Nanobody design against a DUF4440 domain-containing protein

The target is a DUF4440 domain-containing protein from Acidobacteriaceae. Its binding site spans several strands, their adjoining loops and a helical stretch. All structures and binding effects described here are predicted by computation, and none has been measured.

Target sequence: MTFRGFLLIGCISVLGIPACHAQACPSTNTLPELIKALDDAVSGPGNKDRTCLRGLMAPDAKLIPVSKSPEGKWESQPLTVEDWVTRVAKRGDKEFYERQVKYSSQTFGQIAQIWSTFEIRPTPDGKAMARGINAIQAIREGPGDGSGWKVTQIIWKDESPGDPVRAKDLP

Starting nanobody sequence: QVQLVESGGGLVQAGDSLRLSCAASGRTVGTRAMGWFRQAPGKERERVASIYSFDDGTDYADSVKGRFTISRDNAKRTLYLQMNTLKPEDTAVYYCAADFLGVWDYWGQGTQVTVSS

Folding the sequences together gives this model.
Amino acid sequence: MTFRGFLLIGCISVLGIPACHAQACPSTNTLPELIKALDDAVSGPGNKDRTCLRGLMAPDAKLIPVSKSPEGKWESQPLTVEDWVTRVAKRGDKEFYERQVKYSSQTFGQIAQIWSTFEIRPTPDGKAMARGINAIQAIREGPGDGSGWKVTQIIWKDESPGDPVRAKDLP
Amino acid sequence: QVQLVESGGGLVQAGDSLRLSCAASGRTVGTRAMGWFRQAPGKERERVASIYSFDDGTDYADSVKGRFTISRDNAKRTLYLQMNTLKPEDTAVYYCAADFLGVWDYWGQGTQVTVSS
Repeated sequence: MTFRGFLLIGCISVLGIPACHAQACPSTNTLPELIKALDDAVSGPGNKDRTCLRGLMAPDAKLIPVSKSPEGKWESQPLTVEDWVTRVAKRGDKEFYERQVKYSSQTFGQIAQIWSTFEIRPTPDGKAMARGINAIQAIREGPGDGSGWKVTQIIWKDESPGDPVRAKDLP
Repeated sequence: QVQLVESGGGLVQAGDSLRLSCAASGRTVGTRAMGWFRQAPGKERERVASIYSFDDGTDYADSVKGRFTISRDNAKRTLYLQMNTLKPEDTAVYYCAADFLGVWDYWGQGTQVTVSS
């Protein structure tokens, strides 16, 4: 039996995830690598494969939007990673592109926090439709498979005309 | 959850103007856009106009550009659609909507607009 032809394909589906797709996920050995990986993983069509996004998240990571209600009350809605993935998949082929445009970080060993200004656009070159601040908590996992910085929590708030991103947080 | 209630629909003649209102209440966290949609009999629902919370930027369907204006009054928690130079083809049920993470998840019950020739 000739296995040499099959080895050239290099695509093996394991647990419903094609191996050749999963091998494209970026490393996150540094916080700048984590930030770029997050931007890439959340961007694109709503129905995009989110394997790389899941790989950037620690177990039980939370994604938490915060905003003021029309009545003036501050509210949040914590989401699991799967809550977020399931909701954005409903966009279908509609695309969203996120980029962190300025950030700072603090680290102590295997823990980090990142204060990051994000922009969101419906097309890569289009007008921004949202801007705000991501407060990111991260932990460094490893060694072994899946080593690197992982997100434990992102809390974010959108800019609004009455509550602008401060000048020090702009590029 | 966000609750949306439309008002201001009715029967008008071609060339008339009409203003729709949408009262919003409840939780709006994760909402970045509001909009007006319409559905004529036998047709699929289409987006008419949208407005973004970030900067009050607007976007319109080609069929209504220059005739319709979306706006909002945050103090009154109200979204508006000013419809000028109405045509019989504008006849539809008009819906107010709000997004959650880029998905139009929240809808009002609709208000009928009928434009007679």

Residues are numbered sequentially along each chain, not by an antibody scheme. In the starting binder, CDR1 uses Arg27, Thr28 and Val29 to meet the target between Pro65 and Gln77, while Arg32 forms a salt bridge with target Asp158. CDR2 lies along target Lys127 to Arg131, and CDR3 reaches the helical target residues Arg87, Lys90 and Arg91. Each trial makes replacements in the parent sequence, meaning the best binder so far, and is compared with it.

Trial 1, R32M+D55F+F100W, is predicted to impair binding severely. In the parent sequence, Arg32 and Asp55 form salt bridges with target Asp158 and Lys127, and Phe100 rests against target Gln77, Leu79 and Arg87. The variant cannot be placed reliably on the target. Losing both charge pairs is a plausible cause, but the bulkier tryptophan could also contribute.

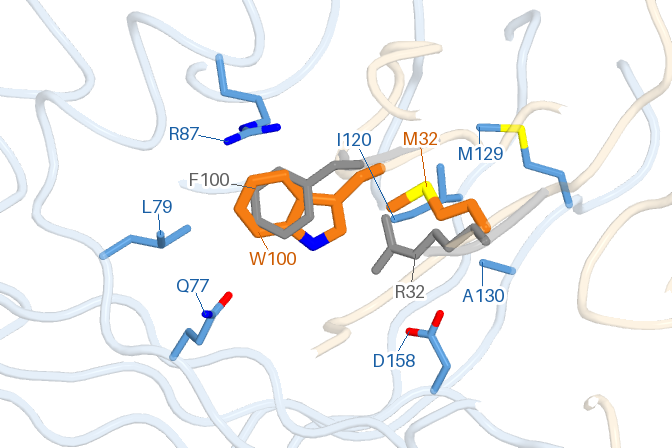
R32M and F100W, with old side chains in gray, new ones in orange and target residues, including Leu79, Arg87 and Asp158, in blue. Only one of the repeated predictions is pictured each time, with dashes for its possible hydrogen bonds; a bond that most other predictions lack is treated as absent in the text.

With L101F in trial 2, computed binding goes down sharply. Leu101 in CDR3 lies against target Arg87, and its backbone accepts a hydrogen bond from target Arg91. No dependable binding geometry emerges for the variant. Since both side chains are hydrophobic, the likely difficulty is the size and rigid shape of the ring.

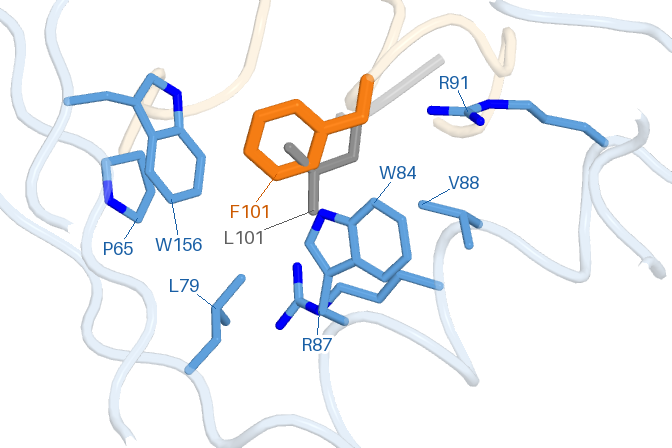
L101F among target Pro65, Trp84, Arg87, Arg91 and Trp156.

Trial 3 makes T31I+F54L, and the variant is predicted to bind better. Binder position 31 has no stable target contact before or after. In CDR2, Leu54 keeps the phenylalanine's contacts with target Ala128 through Arg131 and adds Glu159. Elsewhere, binder Val103 reaches target Val88 and binder Asp105 gains a salt bridge with target Lys90, while binder Thr28 loosens from target Pro70. Leucine may fit this stretch more easily, although the two replacements are not separated. Both are carried forward.

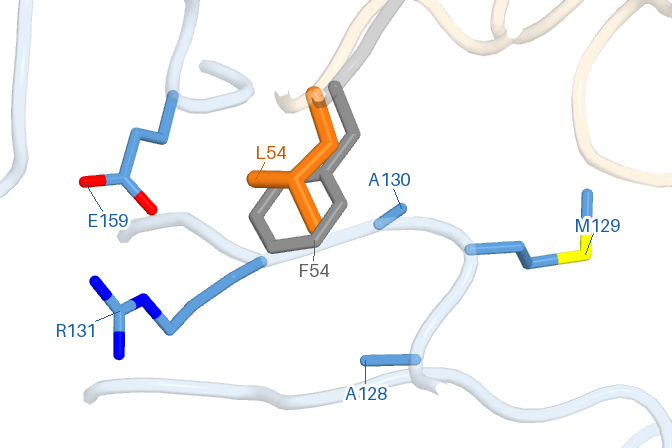
F54L beside target Ala128, Met129, Ala130, Arg131 and Glu159.

Trial 4, V29T+R32K+Y52Q, is predicted to be strongly deleterious. The replacements put a hydroxyl where binder Val29 meets target Pro65 and Val66, shorten the basic side chain paired with target Asp158, and remove the ring lying on target Met129. The variant's position on the target is uncertain, and any of these changes could be responsible. Keeping a positive charge at position 32 is not enough in this combination.

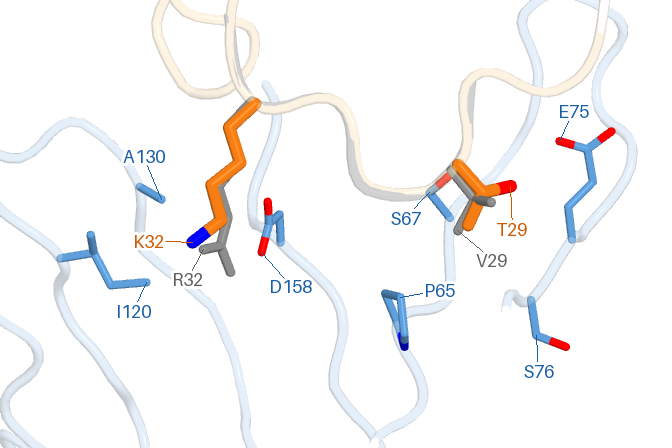
V29T and R32K, with the variant laid onto the earlier design's pose, near target Pro65, Glu75, Ser76 and Asp158.

In trial 5, R32N+Y52I+L54F is predicted to bind far worse. Asparagine cannot keep the salt bridge with target Asp158, isoleucine replaces the aromatic partner of target Met129, and binder position 54 returns to its starting residue. The modelled complex is too uncertain to show new contacts. Loss of binder Arg32 is shared with trials 1 and 4, which casts suspicion on it without isolating it.

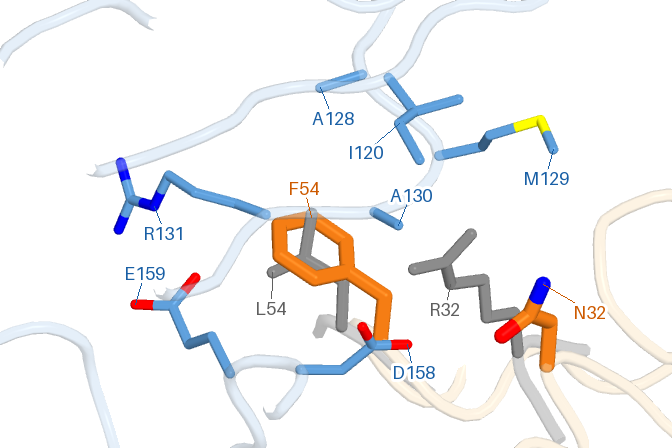
L54F and R32N near target Met129, Ala130, Asp158 and Glu159.

R27F+S53G+D56N, in trial 6, is predicted to be very harmful. Binder Arg27 lies against target Glu75 and hydrogen-bonds to the backbone of target Ser76, whereas binder Ser53 and Asp56 only graze the target loop around Pro161. The variant has no well-defined placement. Phenylalanine cannot supply the arginine's hydrogen bond, and glycine may loosen CDR2, but the effects cannot be told apart.

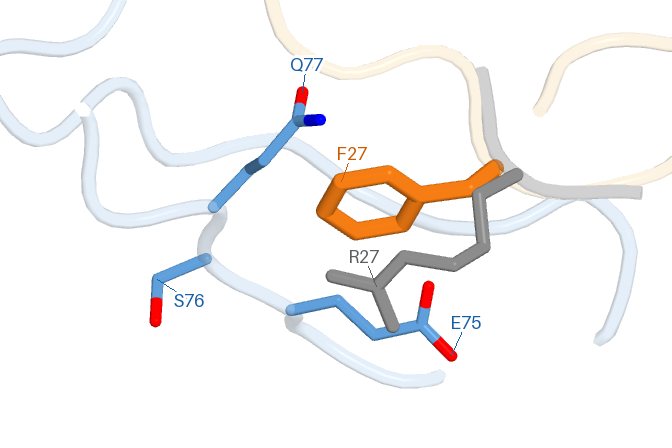
R27F beside target Glu75, Ser76 and Gln77.

Trial 7 makes L101R, and computed binding goes down steeply. In the current parent sequence, Leu101 contacts target Trp156 and keeps its backbone hydrogen bond to target Arg91. With arginine, no trustworthy complex is obtained. A long, charged side chain probably suits this spot poorly. Together with L101F, this suggests a preference for a hydrophobic residue of moderate size.

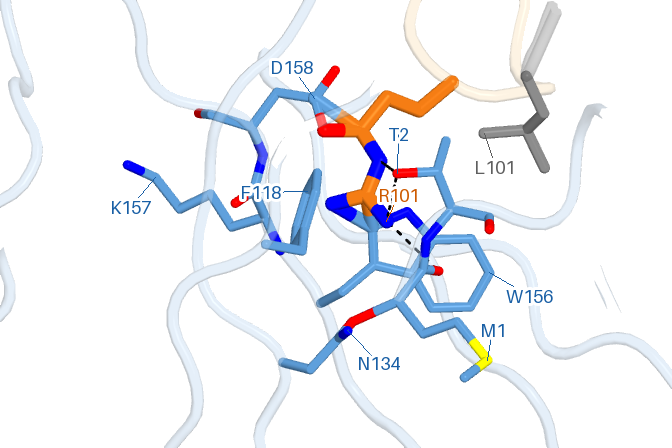
L101R with target Phe118, Asn134, Trp156, Lys157 and Asp158.

D99M, in trial 8, is predicted to improve binding. Asp99 in CDR3 only brushes target Met129, and Met99 has no consistent target contact in this model, so direct contacts do not explain the gain. Its neighbors do change: binder Phe100 meets target Pro65, and binder Leu101 meets target Trp84 and Arg87. Exchanging a charge for a nonpolar side chain may help CDR3 settle against the target. D99M joins the parent sequence.

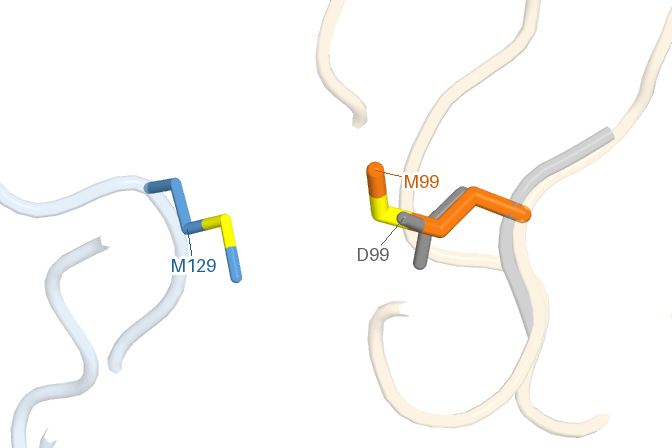
D99M near target Met129.

Trial 9, R27G+T28K+V103Y, is predicted to impair binding greatly. Binder Gly27 loses the hydrogen bond to target Ser76 and most of the contact with target Glu75, while binder Lys28 stays as peripheral as the threonine. In CDR3, Tyr103 keeps the valine's contact with target Arg91 but trades Lys90 for Lys94. The contacts that binder Phe100 and Leu101 gain in trial 8 also disappear. Both loops are disturbed, so either could account for the drop.

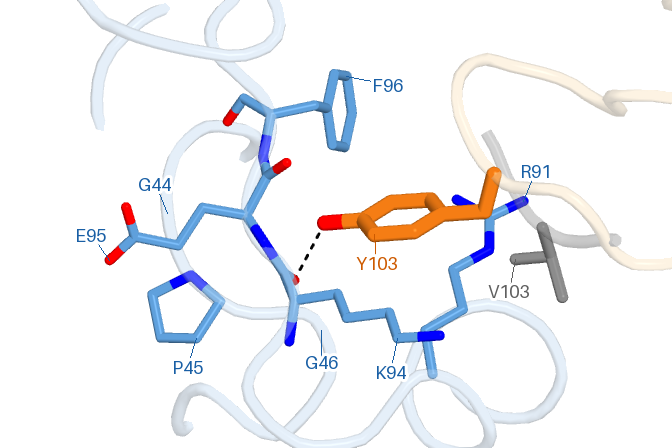
V103Y near target Arg91, Lys94, Glu95 and Phe96.

With V29A in trial 10, the nanobody is predicted to bind worse. Val29 in CDR1 covers target Pro65, Val66, Glu75, Ser76 and Gln77, of which alanine retains only Glu75 and Ser76. Contacts shift elsewhere too: a backbone hydrogen bond forms between binder Thr28 and target Glu75, and another is lost between binder Gly102 and target Arg91. Valine's branched side chain probably fills space against the strands that alanine leaves empty.

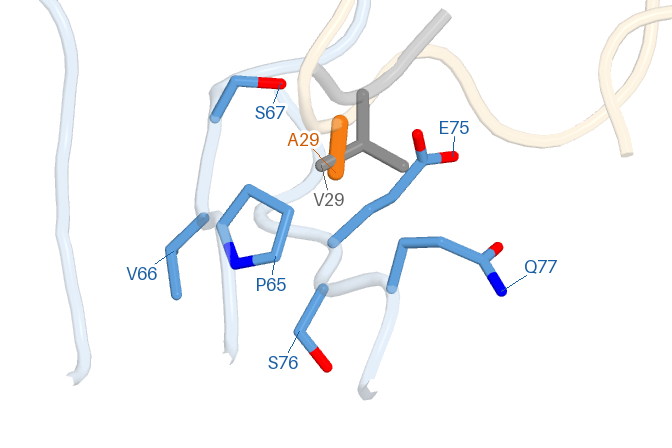
V29A against target Pro65, Val66, Glu75, Ser76 and Gln77.

Trial 11, Y52N+S53N+G102F, is predicted to be beneficial. Binder Asn52 gives up the tyrosine's contact with target Met129, and binder Asn53 remains at the fringe of target Glu159 to Pro161. In CDR3, Phe102 preserves the glycine's backbone hydrogen bond to target Arg91 and sets its ring among target Trp84, Val88, Phe96 and Ile120. Binder Leu101 meanwhile leaves target Trp84 and Arg87 and takes over target Pro65 from binder Phe100. Filling the hydrophobic pocket with Phe102 is the most plausible source of the gain, although G102F is not tested alone. All three replacements enter the parent sequence.

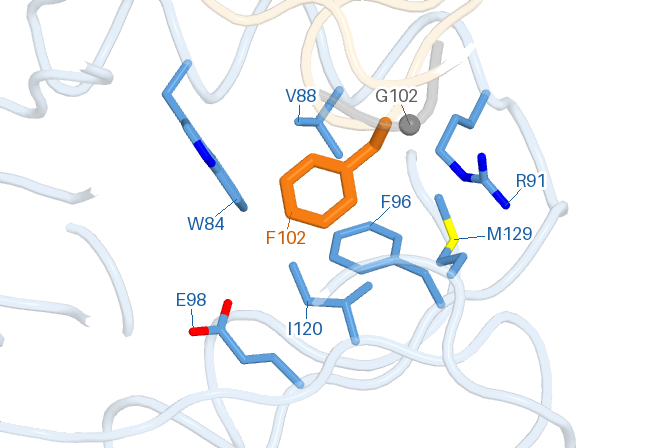
G102F among target Trp84, Val88, Arg91, Phe96 and Ile120.

N53T, in trial 12, is predicted to be neutral. Either side chain makes only glancing contact with target Glu159, Ser160 and Pro161. Binder Asn74 picks up target Pro70, while binder Leu54 loses target Ala130. One small polar residue seems to serve as well as the other at this edge, and the parent sequence keeps Asn53.

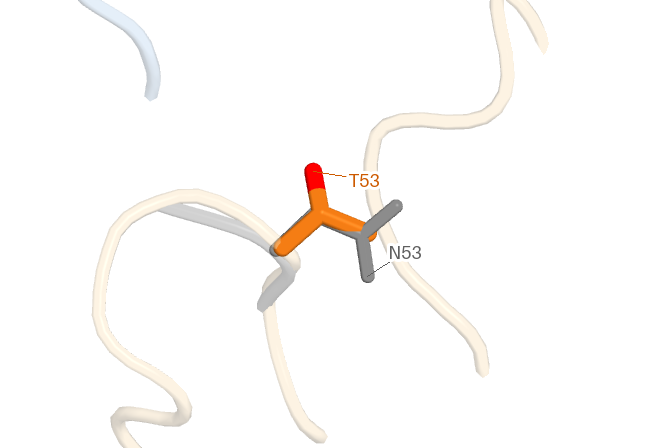
N53T, with no target residue close enough to be drawn.

Trial 13 makes T28W, and computed binding is essentially unchanged. Thr28 in CDR1 only skims the target, whereas tryptophan lies on target Ser69 and Pro70 and forms a backbone hydrogen bond with target Glu75. Binder Val29 and Gly30 also gain backbone hydrogen bonds, to target Glu75 and Ser67 respectively. The contacts do not explain why this richer interface brings no predicted benefit. The replacement is not kept.

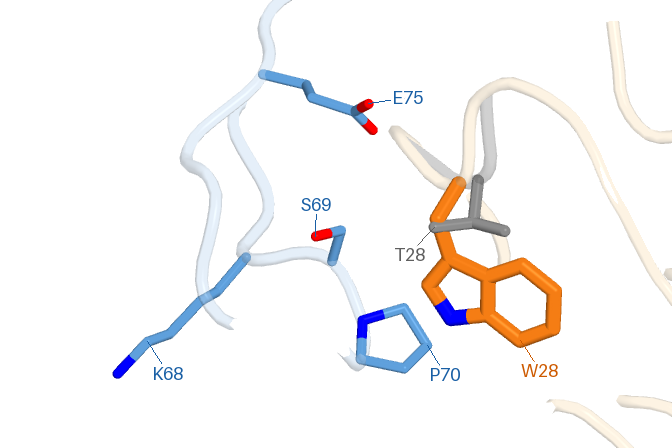
T28W beside target Lys68, Ser69, Pro70 and Glu75.

In trial 14, R27K+L54R is predicted to be harmless, with no gain either. Binder Lys27 reproduces the arginine's contact with target Glu75 and its hydrogen bond to target Ser76. Binder Arg54 adds a salt bridge with target Glu159 and a hydrogen bond to the backbone of target Ala128, but it also approaches the positive charge of target Arg131. Attraction and repulsion may roughly cancel. The parent sequence stays as it is.

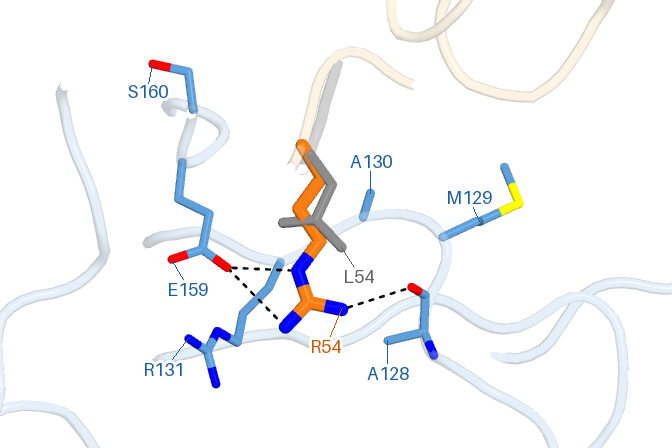
L54R among target Ala128, Ala130, Arg131 and Glu159.

Trial 15, N53L, is predicted to impair binding. Like the asparagine, leucine hardly reaches target Glu159 to Pro161, so its own contacts offer no explanation. Elsewhere, binder Leu101 loses target Pro65, although binder Asn52 and Asn74 gain contacts with target Met129 and Pro70 respectively. Given the neutral result for threonine, a larger nonpolar side chain may be less suitable where there is little target surface to bury it.

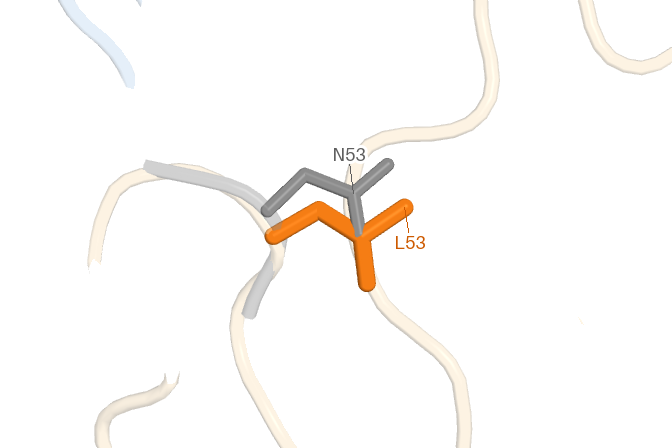
N53L, with no target residue near enough to appear.

With L54I+D105T in trial 16, computed binding goes down markedly. Binder Asp105 forms salt bridges with target Arg87 and Lys90, and threonine leaves only a faint contact with Arg87. Binder Ile54 keeps target Ala130 but exchanges Ala128 and Glu159 for Met129. The salt bridge from binder Asp55 to target Lys127 also disappears, as does the contact of binder Val103 with target Lys90. The lost charge pairing is a likely cause, though either replacement may contribute, and neither is kept.

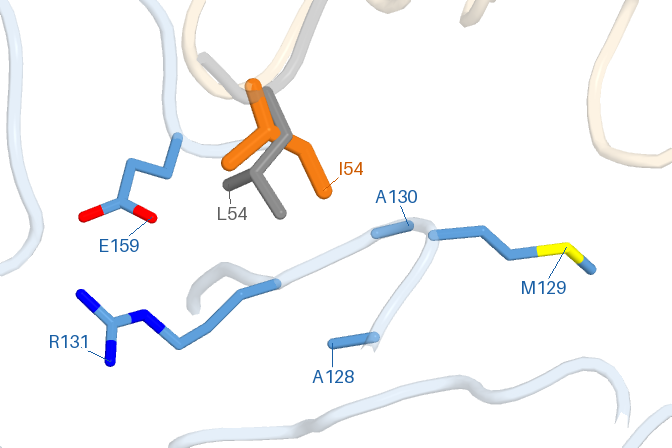
L54I beside target Ala128, Met129, Ala130, Arg131 and Glu159.

The best design overall comes from trial 11. It carries T31I+Y52N+S53N+F54L+D99M+G102F, has a confidently modelled interface, and is predicted to bind far better than the starting nanobody.

Final sequence: QVQLVESGGGLVQAGDSLRLSCAASGRTVGIRAMGWFRQAPGKERERVASINNLDDGTDYADSVKGRFTISRDNAKRTLYLQMNTLKPEDTAVYYCAAMFLFVWDYWGQGTQVTVSS

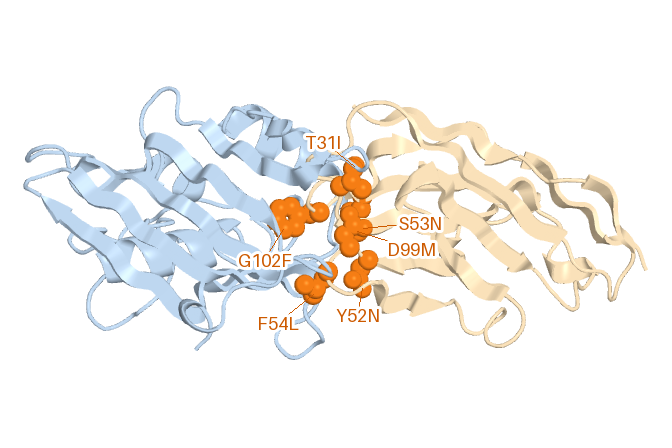
The whole final complex, with the target in pale blue, the binder in pale orange and the side chains that differ from the start as orange spheres.

Against this target, the predictions favor a hydrophobic CDR3. Binder Phe102 places an aromatic ring in the pocket of target Trp84, Val88, Phe96 and Ile120, and binder Leu101 fits a medium aliphatic side chain against target Pro65 and Trp156. Around them in the final model, binder Met99 meets target Met129, binder Phe100 meets target Leu79 and Arg87, and binder Val103 meets target Lys90 and Arg91. In CDR1, a branched nonpolar Val29 is favored against the target's strands.

The predictions also favor keeping complementary charges around this core: binder Arg32 for target Asp158, binder Asp55 for target Lys127, binder Asp105 for target Arg87 and Lys90, and arginine or lysine at binder position 27 for target Glu75 and Ser76. These preferences are inferred from combined replacements. The binder's framework Arg77 pairs with target Glu71 but is untested. There is some freedom at binder position 28, which accepts threonine or tryptophan, at 53, which accepts asparagine or threonine, and at 54, which accepts leucine or, alongside R27K, arginine. The predictions disfavor phenylalanine or arginine at 101, alanine at 29, leucine at 53, and combinations that strip the charge from position 27, 32 or 105.